The target is the bacterial UPF0310 protein CCAX7_64620.

Target sequence: MDTRYWIGVVSQSHVERGVAGGFAQLCHGKCAPLRRMNVGDWLVYYSPKTDMTDGEPLQMFTAIGQVVGESAYEYEMSPKFIPFRRDIVYAACKPAAIQPLLPRLSFIHDVKRWGYPFRSGHFEMTKADFDLIAQQMEVHHAE

Starting minibinder: QPQYGSASLEAVAEVKEEQFQKFLRLVKRKVNSGEITEEEGEAKIRESRERNRNLLEGKKAWDAR

All structures here are computed rather than measured, as is every verdict on whether an edit strengthens, weakens or preserves binding.

## Q19E + L26R

What happens when the binder's first helix gains two charges through Q19E + L26R? The design ranks better, and both edits are carried forward. E19 still rests against the target's Y75 and adds a salt bridge to its R85. R26 keeps leucine's contact with target E76 and adds a hydrogen bond to that residue's backbone. Either new interaction could account for the gain.

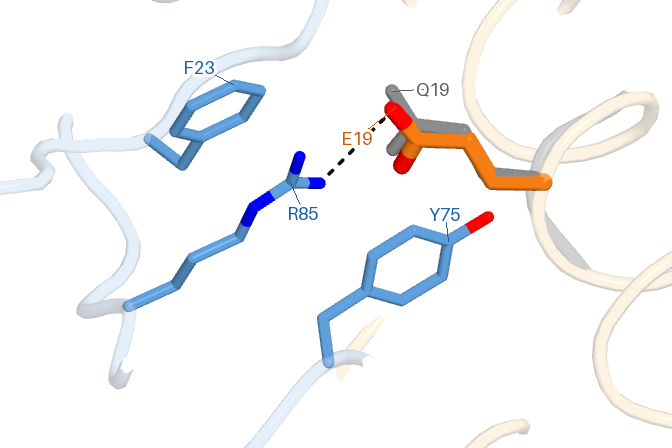
Q19E near target F23, Y75 and R85, with the old side chain gray, the new one orange and target residues blue. Throughout, dashed lines are the polar contacts of just the one model drawn; some don't hold up in repeat predictions, and the text doesn't count them.

## S6A

Can the binder's opening loop spare a hydroxyl, as in S6A? This design ranks worse than the best design so far. Serine lies against target Y90 and A91, whereas alanine touches A92 instead. The hydroxyl may help seat the loop, and S6 stays.

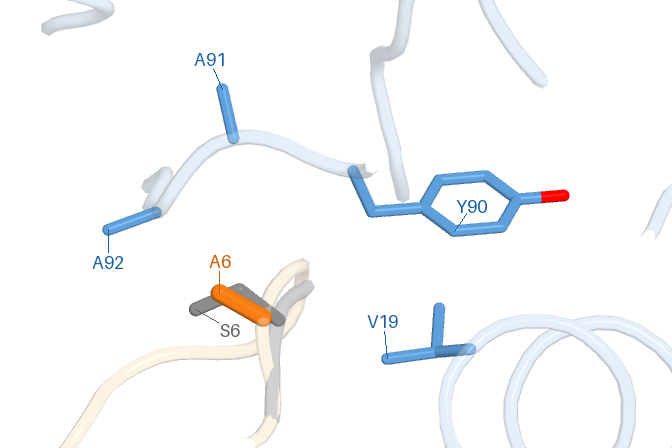
S6A beside target V19, Y90, A91 and A92.

## G58A

What does one extra methyl group, G58A, do in the second helix? The design ranks far better, and the edit is kept. Glycine only grazes target V89, while alanine reaches target V68. A new hydrophobic contact and alanine's greater preference for helices could both contribute. Elsewhere, binder E19 gains a backbone hydrogen bond to target Y75, though binder K16 now sits near the like charge of target R85.

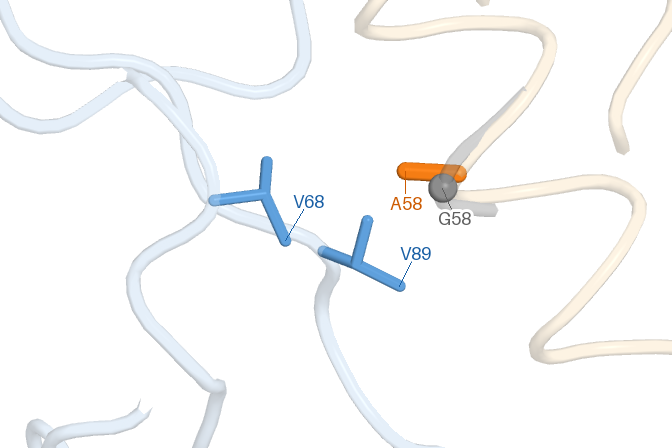
G58A next to target V68 and V89.

## G5A + K22R + R51D

How does G5A + K22R + R51D fare, spanning the opening loop and both helices? It is predicted to be highly damaging and is dropped. Beforehand, binder G5 and K22 touch the target only lightly, and R51 lies against target Y73. The variant cannot be placed reliably on the target, so no contacts reveal which edit is responsible.

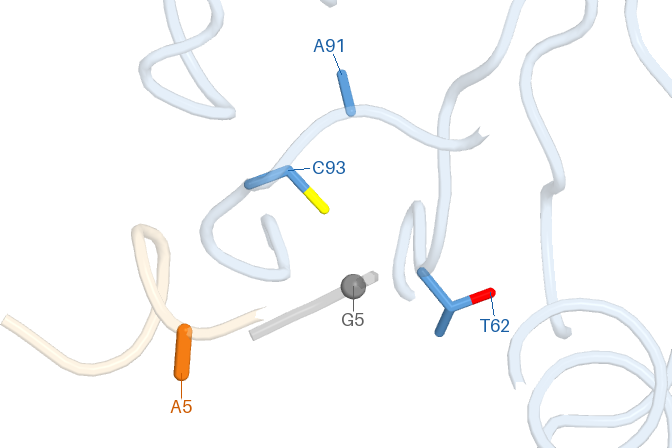
G5A near target T62, A91 and C93, with the variant laid onto the earlier design's pose.

## R51Y

Would an aromatic ring, R51Y, suit the second helix? The design ranks far worse, so R51 stays. Tyrosine still meets target Y73 and even hydrogen-bonds to target S71. However, binder S6 loses its packing against target Y90, as does binder K16 against target G21. Accommodating the ring may disturb the fit elsewhere.

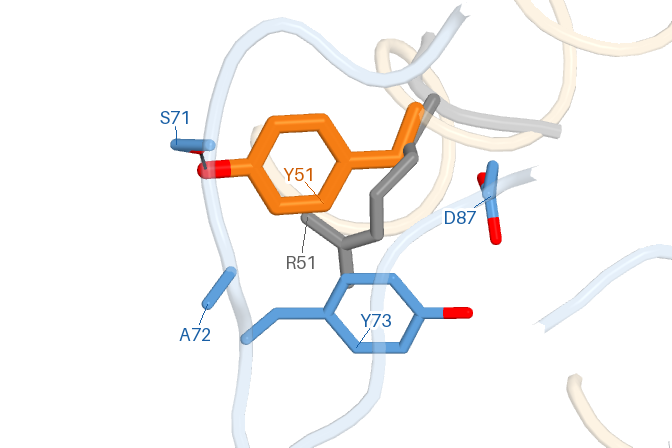
R51Y among target S71, A72, Y73 and D87.

## A58I

Is there room on the second helix for the bulkier A58I? The edit is predicted to be tolerated, ranking about level with the best design so far, which keeps A58. Isoleucine touches target V68 just as alanine does, with a mix of contacts gained and lost elsewhere. A methyl group seems to be enough here.

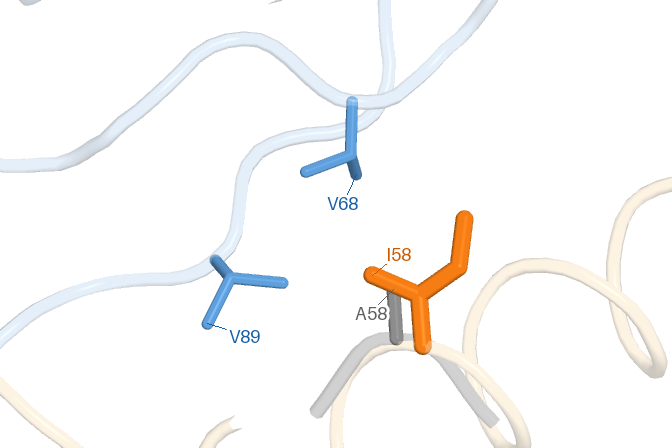
A58I beside target V68 and V89.

## V12S

What if V12S puts a polar side chain early in the first helix? The design ranks far worse and is set aside. Valine only brushes the target stretch from V19 to G22, yet with serine no dependable bound arrangement emerges. Such faint contacts do not explain the loss, though valine may support the binder's own fold.

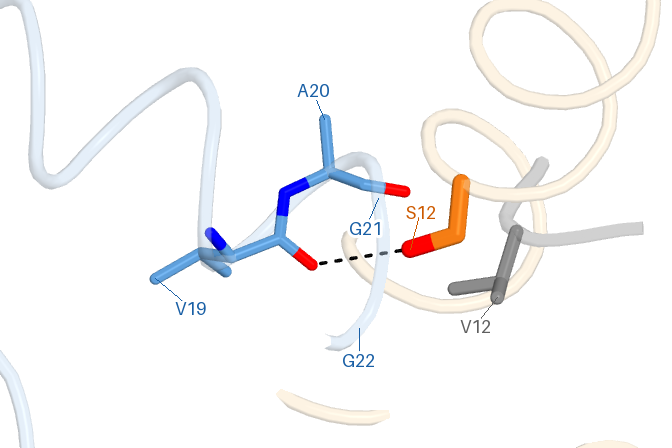
V12S near target V19, A20, G21 and G22.

## Q3G

Does removing a side chain from the opening loop, Q3G, matter? The ranking is essentially unchanged, and the edit is not adopted. Glutamine's contact with target A92 fades, while the binder's neighboring Y4 gains a hydrogen bond to target Q12 and contacts with target T62 and C93. These changes may offset one another.

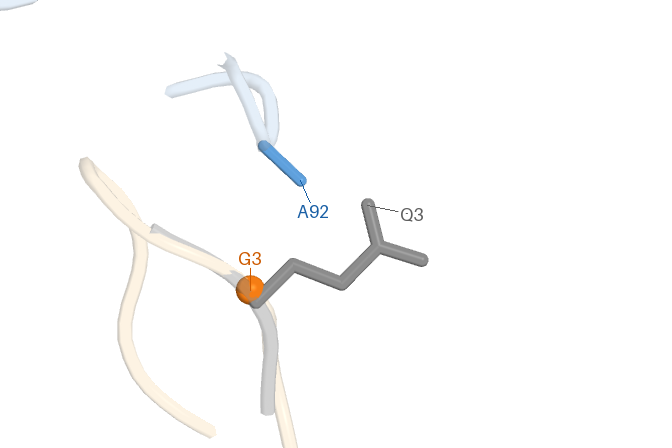
Q3G next to target A92.

## K16L + E19M + R51E

What comes of removing two charges and reversing a third with K16L + E19M + R51E? The combination is predicted to be very damaging and is discarded. In the best design so far, K16 hydrogen-bonds to the backbone of target G21, E19 pairs with target R85, and R51 leans on target Y73. The variant yields no trustworthy complex, so the loss cannot be assigned to any one edit.

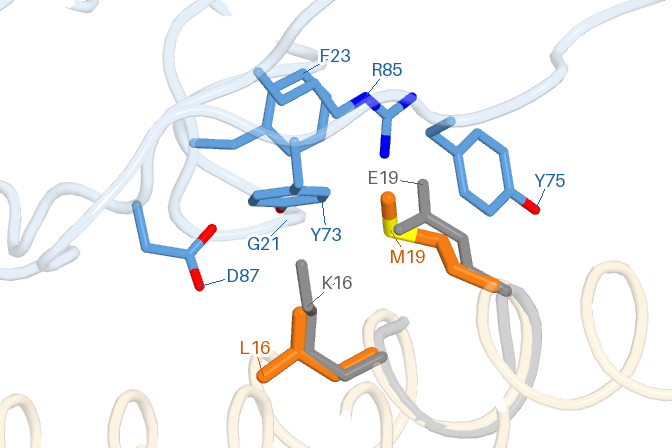
E19M and K16L near target G21, Y73, Y75, R85 and D87, with the variant laid onto the earlier design's pose.

## Q3G + E19F + W62F

How does the binder respond to Q3G + E19F + W62F, which puts a new phenylalanine on each helix? It ranks far worse, and the combination is rejected. The binder shifts on the target, leaving G3 without a steady partner. Position 19 abandons target Y75 and R85 for target E16, V19 and A20. Position 62 keeps target Q66 but trades W42, V89 and A91 for V39 and G40. The lost salt bridge may matter, but this design does not isolate it.

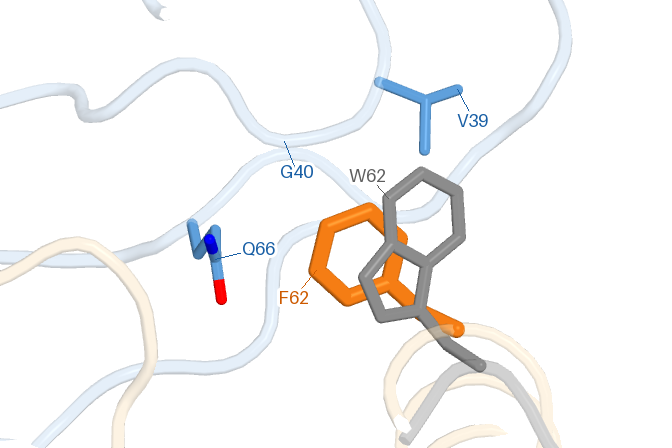
W62F near target V39, G40 and Q66, with the old binder laid onto the new pose.

## E19I

Can a hydrophobic side chain stand in for the first helix's glutamate, as in E19I? The design ranks far worse, and E19 remains. Isoleucine still contacts target Y75, but the backbone hydrogen bond to it and the salt bridge to target R85 both disappear. Packing alone appears insufficient at this position.

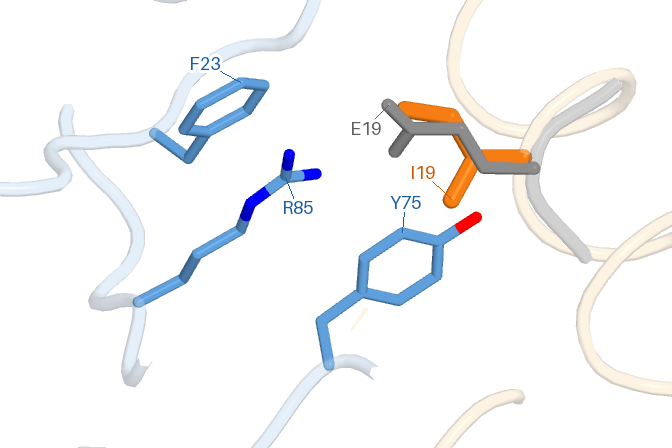
E19I beside target F23, Y75 and R85.

## K59T

What is the effect of K59T, late in the second helix? It is predicted to be strongly damaging, so lysine stays. Both side chains merely skim target V89, and the contacts do not explain the result. One possibility is that threonine, which branches close to the backbone, destabilizes the helix.

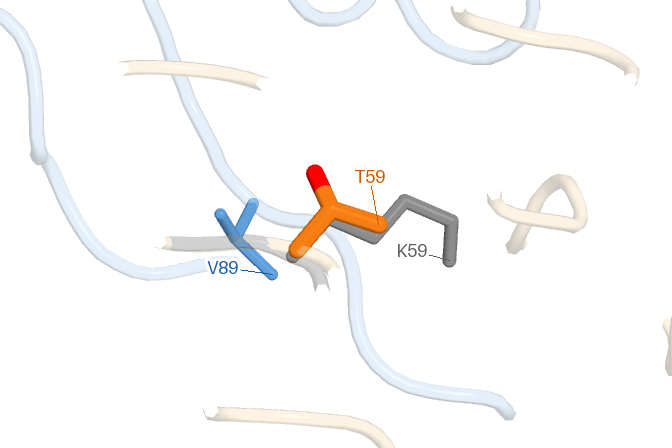
K59T next to target V89.

## E19A

How about trimming the glutamate back with E19A? This design ranks worse and is not kept. Like isoleucine, alanine touches target Y75 but loses both the backbone hydrogen bond and the salt bridge to target R85. The penalty is smaller, perhaps because alanine suits a helix better. Both single edits point to the value of a negative charge here.

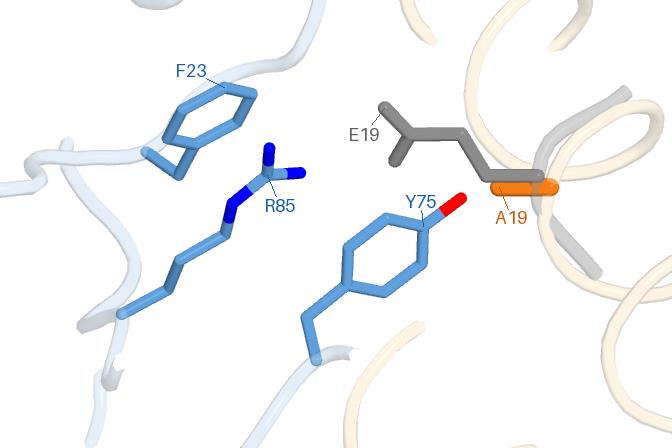
E19A near target F23, Y75 and R85.

## W62F

What does W62F do on its own? The edit is predicted to be advantageous and joins the best design so far. The smaller ring keeps tryptophan's contacts with target W42, V89 and A91, gives up Q66, and adds Y90 and H141. Binder R65 now hydrogen-bonds to target Q66. Phenylalanine seems to fit this largely hydrophobic patch more neatly, suggesting that the earlier triple edit suffered from E19F or from the combination.

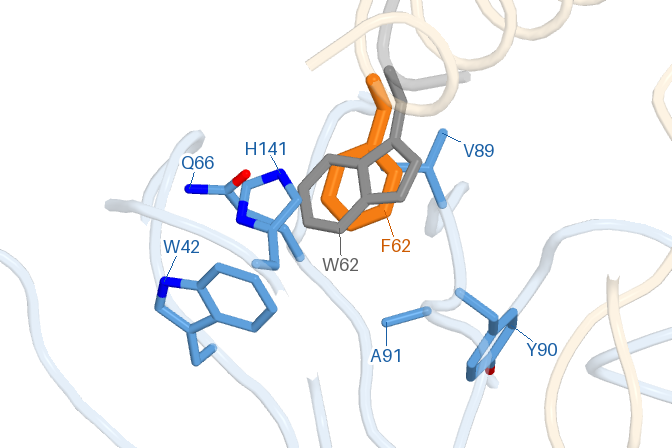
W62F among target W42, Q66, V89, Y90, A91 and H141.

## E19W + A58F + R65N

Where do two more rings and an altered tail, E19W + A58F + R65N, leave the design? It ranks far worse, and none of the three is retained. W19 lies against target R17, G21 and F23 in place of Y75 and R85. F58 reaches target V89 as well as V68, while N65 loses the hydrogen bond to target Q66. Losing E19 is a plausible cause, given the single edits there, but the others may contribute.

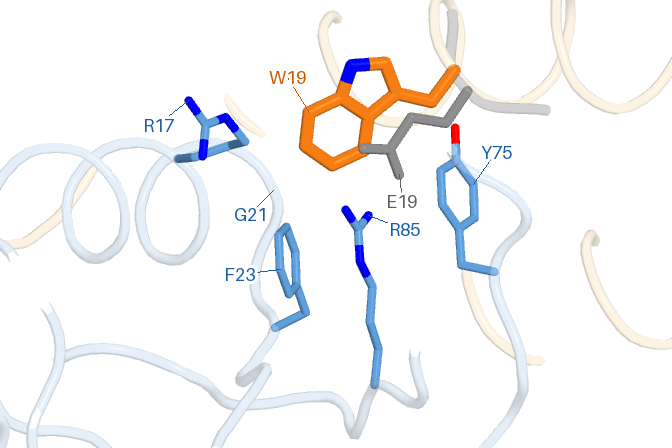
E19W near target R17, G21, F23, Y75 and R85.

## Q3G + K16R + K22P

How does Q3G + K16R + K22P play out in the opening loop and first helix? The design ranks better, and all three edits are carried forward. R16 keeps the hydrogen bond to target G21's backbone, no longer sits close to the positive target R85, and adds a hydrogen bond to target Y73 and a salt bridge to target D87. Binder R26 also gains a salt bridge with target E76.

Positions 3 and 22 remain at the fringe of the interface. That makes K16R the likeliest contributor, although it is not tested alone and proline could reshape the helix.

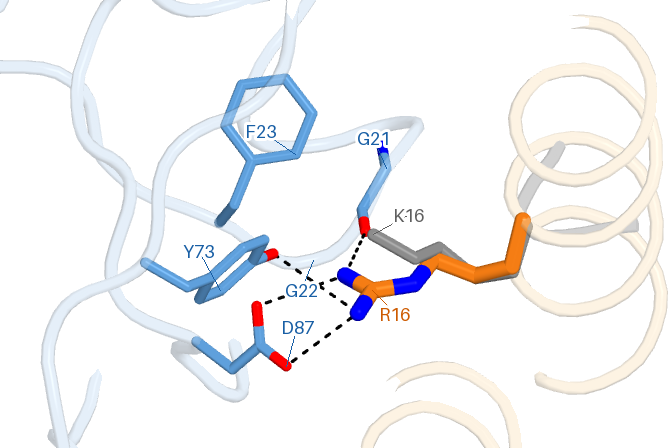
K16R among target G21, G22, F23, Y73 and D87.

## What this target wants

The best design overall carries Q3G + K16R + Q19E + K22P + L26R + G58A + W62F. It ranks far better than the start, and its interface is predicted with confidence.

Final sequence: QPGYGSASLEAVAEVREEEFQPFLRRVKRKVNSGEITEEEGEAKIRESRERNRNLLEAKKAFDAR

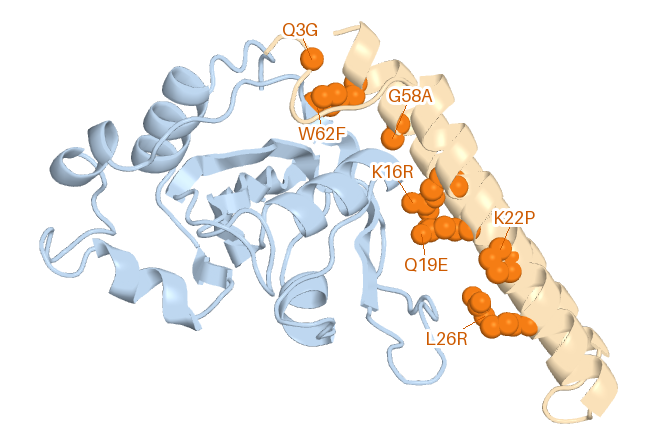
The whole final complex, with the target pale blue, the binder pale orange and side chains that differ from the start as orange spheres.

On the binder's first helix, the predictions favor complementary charges. Glutamate at 19, facing target R85 and Y75, has the firmest support. Arginines at 16 and 26 pair with target D87 and E76, though each arrives alongside other edits.

On the second helix, they favor hydrophobic contact: alanine or isoleucine over glycine at 58, against target V68, and phenylalanine over tryptophan at 62, in the patch around target W42 and V89. Arginine is preferred to tyrosine at 51, beside target Y73. In the opening loop, binder Y4 hydrogen-bonds to target Q12 and C93, serine is preferred to alanine at 6, and position 3 can do without a side chain.

The predictions argue against removing the charge at 19, and against V12S and K59T, which show that even residues with little target contact can be costly to change.